# Tuning a minibinder against VraR, mutation by mutation

The starting design is a 78-residue minibinder that lays one edge strand alongside a strand of its target, the response regulator protein VraR from Roseovarius.

Target sequence: MNNQEEPTLSILVVDDHKLVSEAVANFLSSSSDFNVAVCNSFQGAESFIKENGPMDVVLLDLVMPDMKGMDSIASLIKLNEPGAVVLFSGTANPHDLNAALELGCMGLIPKSLPLKSLESAIRLVSSGEVFVRASQNEPSAKGSTESFTERDLLVLSKIAEGKTNKEIAWMIQVSEVSVKSYVRKICMILGATNRASAAVRAKQLGII

Starting binder: MAELIELDGVEVELVESENHVEFLFDLDGNEVMFSFQKGSDEADMFISPKTLTKETRRRILRIFEKAREYYLERYGNQ

In silico complex, binder last:
């Protein structure tokens, strides 16, 4: 009998708010391909990585008492190479966006992002992609839902028909580079790791 | 054909849908999308890097600011 193990992703959640870190870690741990650890301080995260080696993804809260601003972020990126560092923020501002991207973070994610979308963003980032969501206001009760655009649904339907990126690009009159970008967005929304699984998940959800 | 514009010397495909305006480009092999949601101040950025140097990151940020300005000017009164 052939026993195959799928690759697991090592995730480190770093947040001094224990309820937040536990909620996120519990959700992510429900996926059998995630191995999730928690640190409740920046220094704790540094020690953990030094002892255990780089994590595939570090979710790093921007506001912790023992952080020294951007210098701490830069040092953690270097320490965790080649793994990704993603900033996980409740109050990201334009300065944080600019600094994060320049420092080499692989993402900037608001804490208001739905947990399913957080899982998808982690998978995207772990594959070497960069994802950023930026907001310039602070609505306290804003409901934001992920939805497919008209163009997203068209691309998704063509993926399900087995069309290549070249064929899709021709059909919808964009470059192949643009089709690749749509496929990445679709995968993120569906929580899929590739185009084949995106088509399967879309059929399961009744979207196509 | 997608609408082509130039931002910071880079050719950018502009794609408008019902609820989004998207800016797509290749910069030195790095494939980039900015997605602006109509009626929101939220924007998403997706980058598939090839070689993402500090200078390239800064240039992507400059293009983002120009795209945001372009977006607000064209679609900000909707």
């Amino acid at each position: 009998m052939n026993n195959q193990e799928e690759p697991t992703l090592s995730i480190l959640v770093v947040d001094d708010h224990k309820l937040v870190s536990e909620a996120v870690a519990n959700f992510l741990s429900s996926s059998s391909d995630f191995n999730v650890a928690v640190c409740n301080s920046f220094q704790g995260a540094e020690s953990f990585i030094k002892e255990n080696g780089p994590m595939d993804v570090v979710l790093l809260d921007l506001v912790m008492p023992d952080m020294k601003g951007m210098d701490s972020i830069a040092s953690l990126i270097k320490l965790n190479e080649p793994g990704a560092v993603v900033l996980f923020s409740g109050t990201a501002n334009p300065h944080d966006l600019n600094a994060a991207l320049e420092l080499g973070c692989m993402g900037l994610i608001p804490k208001s992002l739905p947990l399913k979308s957080l899982e998808s963003a982690i998978r995207l980032v772990s594959s070497g992609e960069v994802f950023v969501r930026a907001s310039q206001n602070e609505p306290s009760a804003k409901g934001s839902t992920e939805s497919f655009t008209e163009r997203d649904l068209l691309v998704l339907s063509k993926i399900a028909e087995g069309k290549t990126n070249k064929e899709i690009a021709w059909m919808i009159q964009v470059s192949e580079v643009s089709v690749k970008s749509y496929v990445r967005k679709i995968c993120m929304i569906l929580g899929a790791t590739n185009r084949a699984s995106a088509a399967v998940r879309a059929k399961q959800l009744g979207i196509i | 054909m997608a609408e082509l514009i130039e931002l910071d010397g880079v050719e950018v495909e502009l794609v408008e849908s019902e609820n989004h305006v998207e800016f797509l480009f290749d910069l030195d092999g790095n494939e980039v999308m900015f997605s602006f949601q109509k009626g929101s101040d939220e924007a998403d950025m997706f980058i598939s890097p090839k070689t993402l140097t500090k200078e390239t990151r800064r240039r992507i940020l400059r293009i983002f600011e120009k795209a945001r300005e372009y977006y607000l000017e064209r679609y900000g009164n909707q």

Binder residues Ala43, Met45 and Ile47, in strand 5, pair backbone to backbone with target Ala134, Val132 and Val130. On one side, the binder's helix covers a patch around target Leu97 and Leu101. On the other, its sheet meets a target helix bearing Ser178, Tyr182 and Lys185. Nothing here is measured: structures and outcomes alike are computed predictions.

## Design 1: T51N

T51N is predicted to be binding-neutral. Neither threonine nor asparagine at this binder loop position keeps a lasting contact with the target, which probably explains the indifference. The starting design remains the best so far.

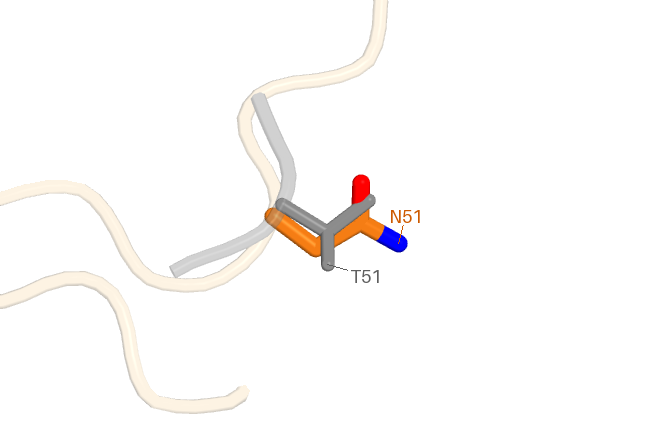
T51N, with the old side chain gray and the new one orange; target residues are blue in close-ups, but none is near enough to appear here. These views use one predicted model apiece and draw its polar contacts as dashes; some don't hold up in repeat predictions, and the text doesn't count them.

## Design 2: D44K

The prediction for D44K is a large setback. In strand 5, binder Asp44 forms a salt bridge with target Arg133. Lysine loses it and reaches target Glu129 and the Glu146 backbone, while the whole binder shifts. Putting a positive charge where an acid complements arginine is the likely problem.

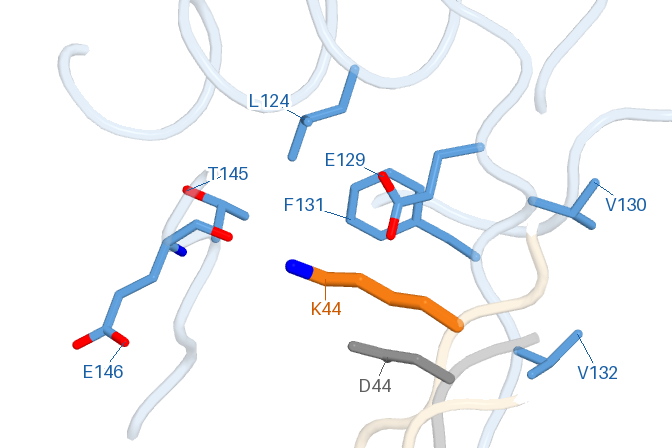
D44K, with target Glu129, Phe131 and Glu146.

## Design 3: F64I

The thing to know about F64I is that it weakens the modelled interaction. Phe64 in the binder's helix rests against target Leu97, and isoleucine gives up that contact. It is still hydrophobic, but apparently too short to span the gap.

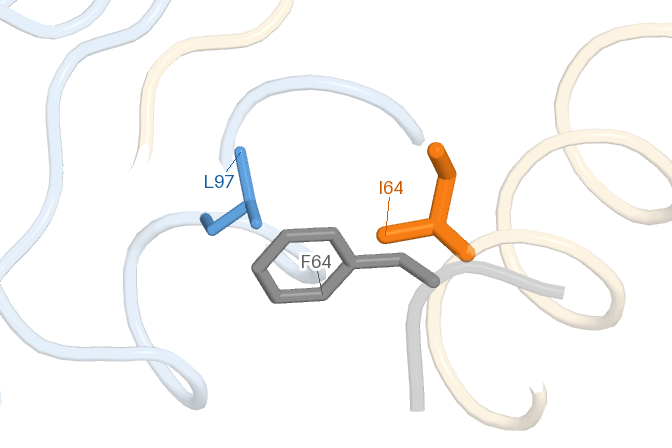
F64I, with target Leu97.

## Design 4: E42I

The E42I variant, modelled with the target, is seemingly a stronger binder. Glu42, in a binder loop, only grazes the target, whereas isoleucine packs against target Arg133. Arginine has a long aliphatic stem, which may be why a nonpolar neighbour suits it. E42I is carried forward.

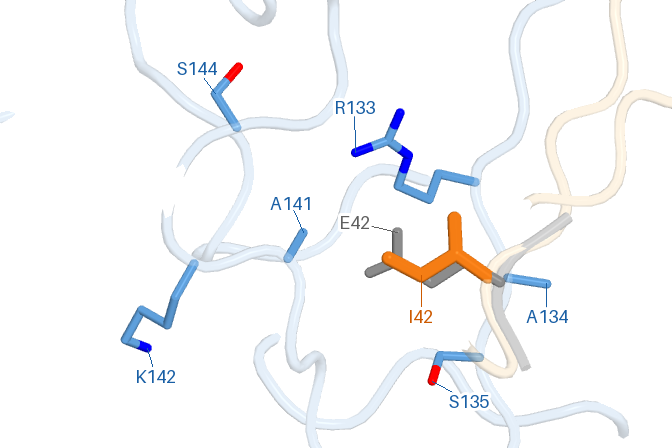
E42I, with target Arg133, Ala134 and Ser144.

## Design 5: R68M

R68M is neutral for predicted binding, so it is set aside. Arg68 on the binder's helix merely brushes target Gln136 in the best design so far, and methionine finds no steady partner. There seems to be little to lose here.

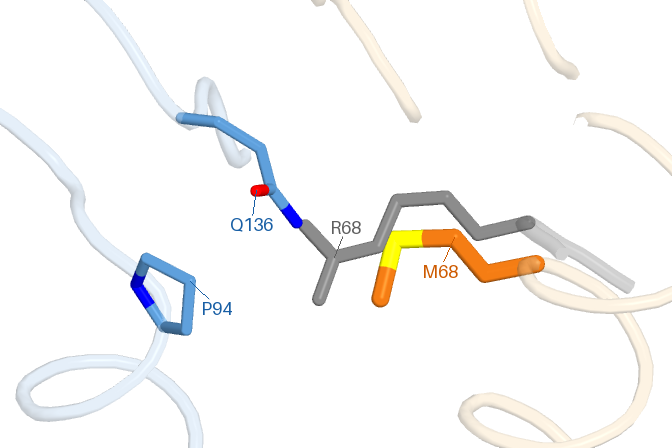
R68M, with target Pro94 and Gln136.

## Design 6: M45I and F64Y

Together, M45I and F64Y amount to a neutral change in the prediction. Binder Ile45 preserves the strand pairing but packs against target Val132, where methionine touches Leu101. Binder Tyr64 still reaches target Leu97, consistent with an aromatic ring supplying the needed length. Neither mutation is kept from this design.

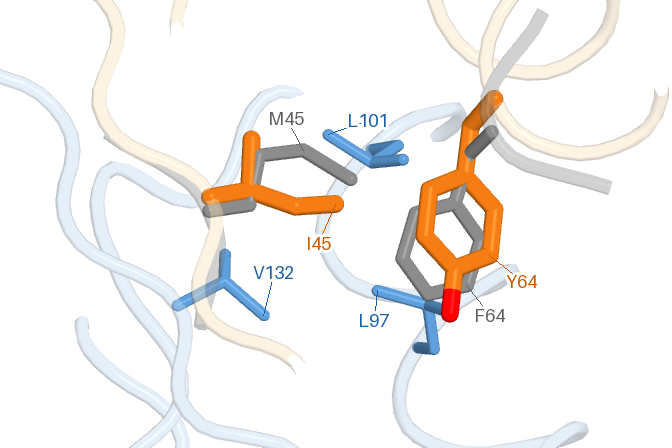
M45I and F64Y, with target Leu97, Leu101 and Val132.

## Design 7: R62Q

R62Q leaves the predicted strength of the interaction about where it is. Although this position belongs to the binder's contacting helix, neither arginine nor glutamine engages the target consistently. Arg62 stays.

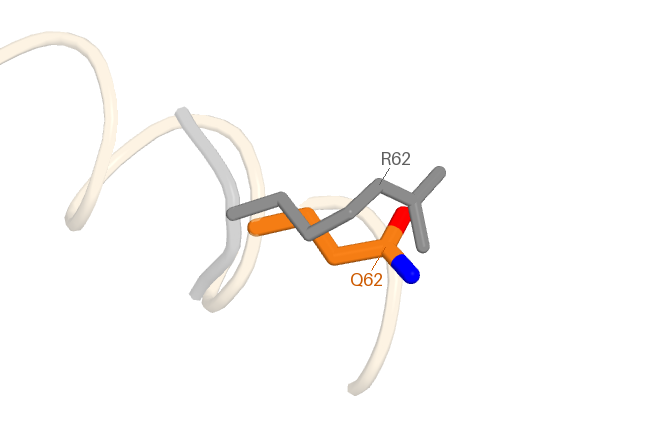
R62Q, with no target residue near enough to draw.

## Design 8: A43G and R57K

The variant carrying A43G and R57K is modelled as a far weaker binder. Binder Gly43 still pairs with target Ala134. In the binder's helix, Lys57 keeps the hydrogen bond to the target Leu101 backbone but loses arginine's packing against Leu101 and Gly104. That loss could be responsible, as could glycine loosening the strand; the pair does not separate them.

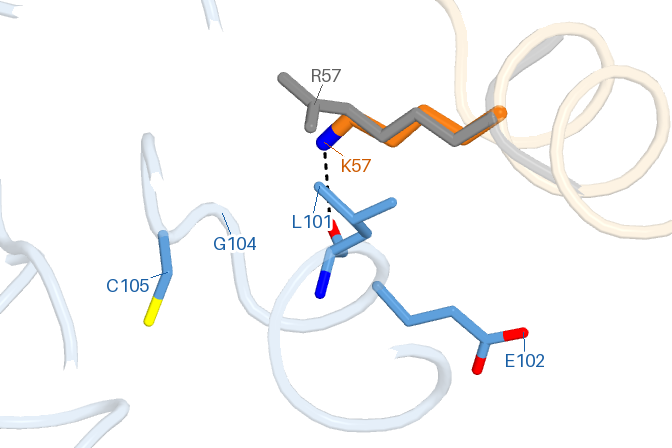
R57K, with target Leu101, Glu102 and Gly104.

## Design 9: M33G

M33G is computed to be binding-neutral and is not kept. Met33, in binder strand 4, lies against target Ser181 and Tyr182, while glycine only skims Arg184. Binder Phe46 picks up contact with that arginine, which might compensate. Visible packing is evidently not always essential packing.

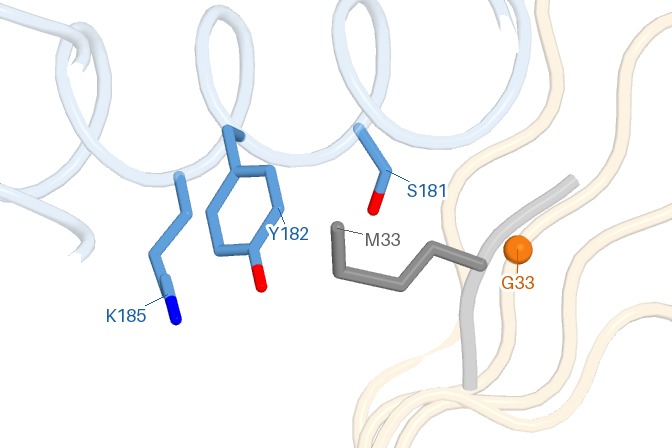
M33G, with target Ser181, Tyr182 and Lys185.

## Design 10: D44I and K54R

For D44I with K54R, the prediction is a major setback. The binder cannot be placed reliably, so there are no new contacts to interpret. Binder Lys54, in the helix, hardly reaches target Glu102, whereas Asp44 supplies the salt bridge to target Arg133. Given D44K, losing the acid is the likelier cause, though K54R cannot be excluded.

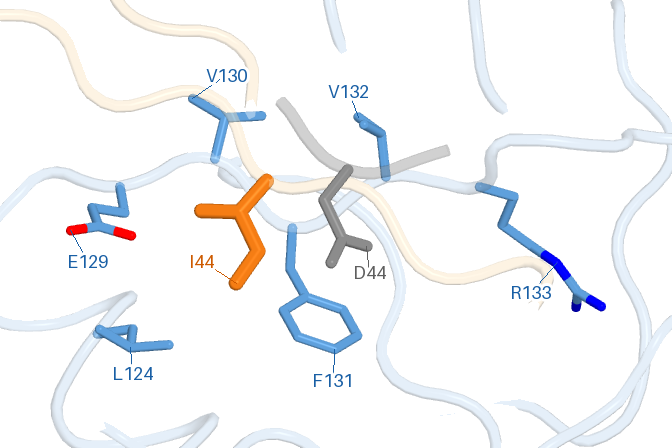
D44I, with target Phe131 and Arg133.

## Design 11: R57Y and L61S

Combining R57Y and L61S weakens the predicted interaction. Binder Tyr57 still touches target Leu101 but lacks arginine's hydrogen bond to its backbone. Binder Leu61 covers target Leu97, Asn98 and Leu101, while serine offers only a hydrogen bond to Asn98. Either change could loosen the helix's hold on this largely nonpolar patch.

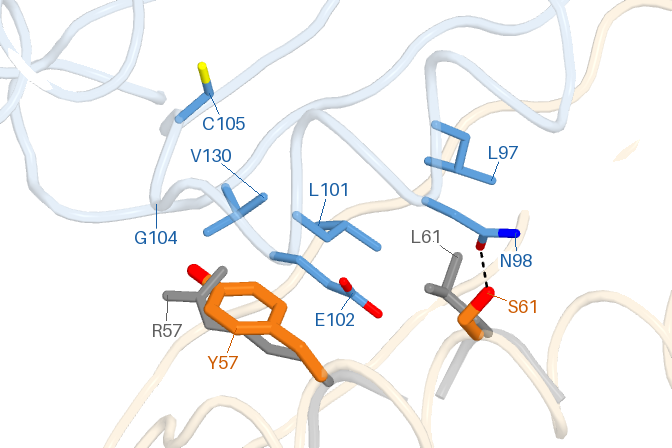
R57Y and L61S, with target Leu97, Asn98 and Leu101.

## Design 12: D41N

Modelled in the complex, D41N seems no different as a binder. Asp41, in a binder loop, hydrogen-bonds along target Ser135, Gln136 and Asn137; asparagine makes just a backbone-to-backbone bond with Gln136. Exposed polar contacts compete with water, so they may be worth little here. Asp41 stays.

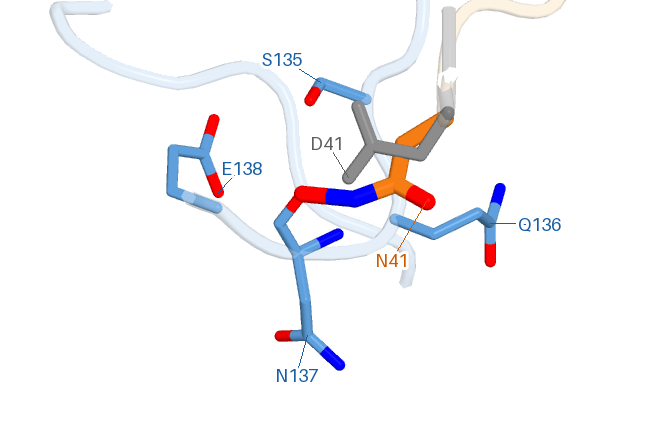
D41N, with target Ser135, Gln136 and Asn137.

## Design 13: M45R

M45R is a large loss for predicted binding. Arginine hydrogen-bonds to target Asn98 and still pairs with Val132, but methionine's contact with Leu101 disappears. So does the backbone bond between binder Ala43 and target Ala134. A long, charged side chain in this hydrophobic spot plausibly frays the strand pairing.

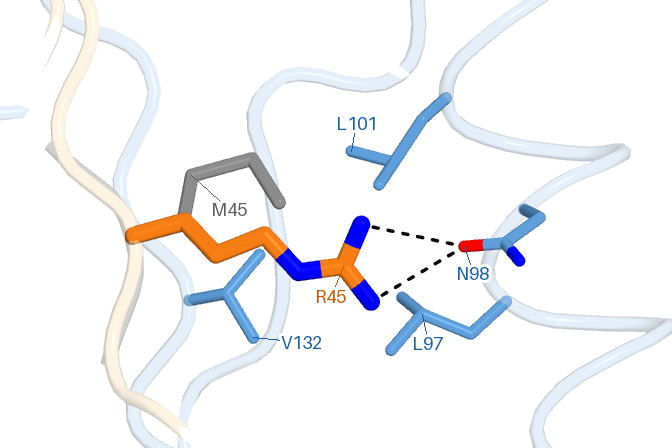
M45R, with target Asn98, Leu101 and Val132.

## Design 14: V15L and M45I

The predicted result for V15L with M45I is an improvement. In binder strand 2, Val15 scarcely reaches target Arg151, Val174 and Tyr182, and the longer leucine settles against them. Binder Ile45 again trades target Leu101 for Val132. Since M45I is neutral alongside F64Y, leucine is a tempting explanation, but neither mutation is tested alone. Both join E42I in the best design so far.

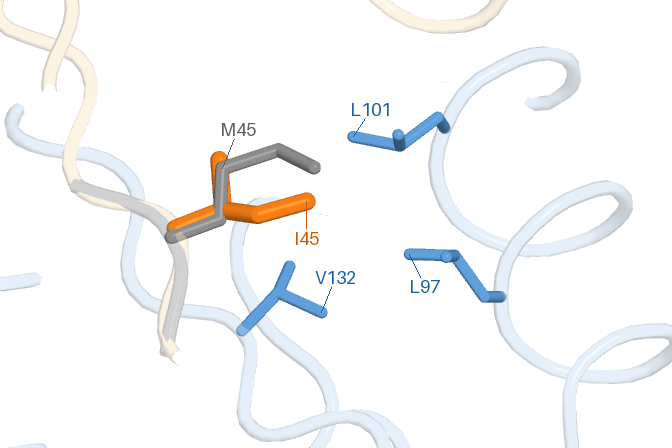
M45I, with target Leu97, Leu101 and Val132.

## Design 15: L24M

L24M leaves predicted binding essentially alone and is not adopted. Leu24, in binder strand 3, touches target Ser178 and Tyr182. Methionine extends that contact to Ser181, but its greater flexibility may offset any benefit.

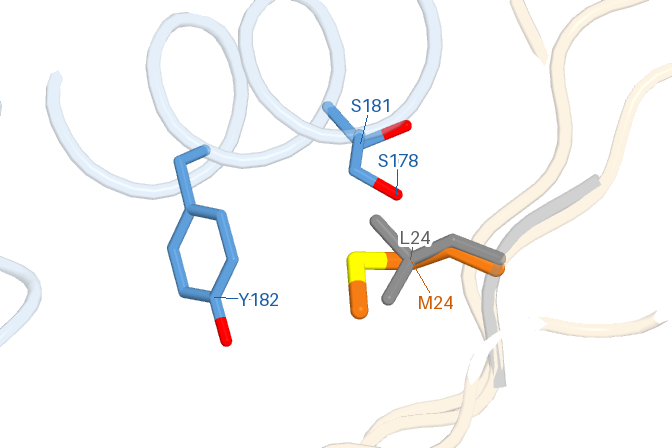
L24M, with target Ser178, Ser181 and Tyr182.

## Design 16: P49H

The P49H variant comes out of the modelling as a much weaker binder. Pro49, in the binder loop after strand 5, sits against target Gly128. Histidine replaces that packing with a hydrogen bond to the glycine's backbone. Proline's compact, rigid ring may hold the loop in a shape that histidine cannot.

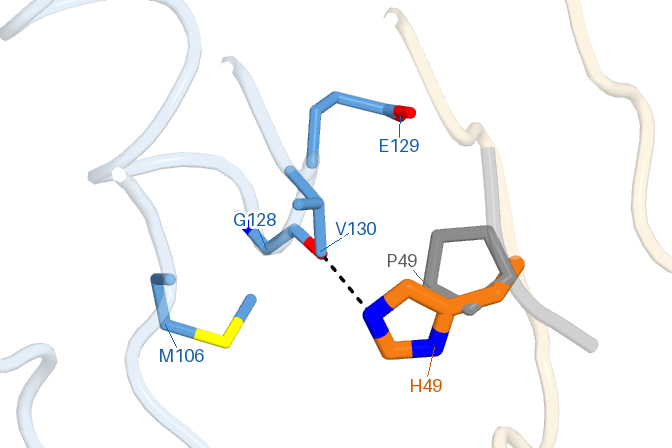
P49H, with target Gly128, Glu129 and Val130.

## Design 17: I45F

I45F is a loss for predicted binding. Phenylalanine keeps the contacts with target Val132 and adds Leu97 and Leu101, but binder Leu61 loses its own contact with Leu97. The ring seems to crowd a space that the binder's strand and helix have to share.

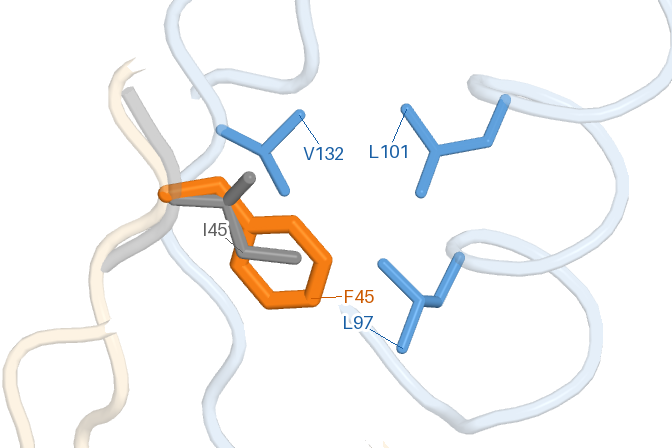
I45F, with target Leu97, Leu101 and Val132.

## Design 18: L24V

The computed verdict on L24V is an improvement. Valine keeps leucine's contact with target Ser178 and exchanges Tyr182 for Val177, while the backbone of binder Glu16 gains a hydrogen bond to target Arg151. Beta-branched residues favor strands, which may explain why valine helps where methionine does not. L24V is kept.

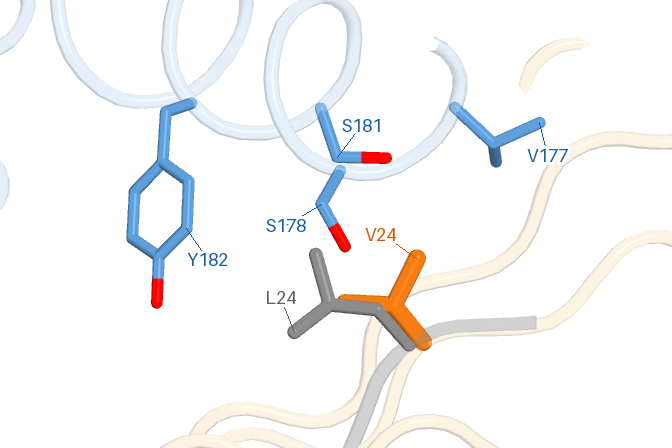
L24V, with target Val177, Ser178 and Tyr182.

## The final design and what VraR wants

Design 18 is the overall best. It carries V15L, L24V, E42I and M45I, and is predicted to bind far better than the start, with a confidently modelled interface.

Final binder: MAELIELDGVEVELLESENHVEFVFDLDGNEVMFSFQKGSDIADIFISPKTLTKETRRRILRIFEKAREYYLERYGNQ

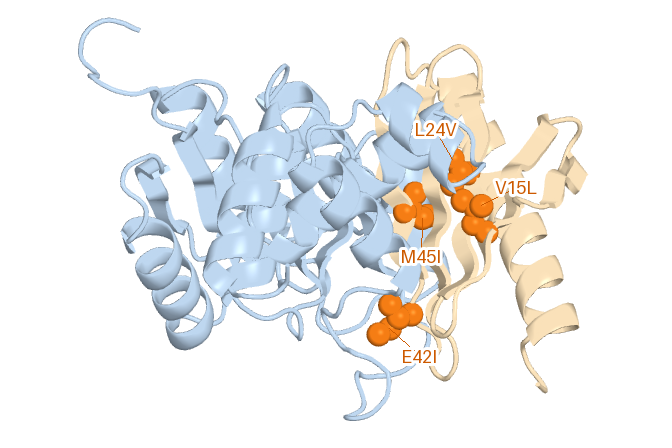
The final complex, with the target pale blue, the binder pale orange and the side chains changed by V15L, L24V, E42I and M45I as orange spheres.

The predictions favor an edge strand paired with target Val130, Val132 and Ala134, with aspartate at binder position 44 facing target Arg133 and proline at 49 just beyond the strand. Binder position 45 suits a medium hydrophobic residue such as isoleucine or methionine.

On the binder's helix, they favor an aromatic ring at 64 to reach target Leu97. Binder Arg57 and Leu61 also look worth keeping, though that evidence comes from paired mutations. Elsewhere on the binder, the preference is for fitted nonpolar side chains: isoleucine at 42, valine at 24 and probably leucine at 15.

Binder positions 33, 41, 51, 62 and 68 tolerate the substitutions tried. The changes to avoid, according to the predictions, are removing the acid at 44, putting arginine or a bulky ring at 45, replacing the proline at 49 with histidine, and shortening the side chains that cover the target's leucine patch.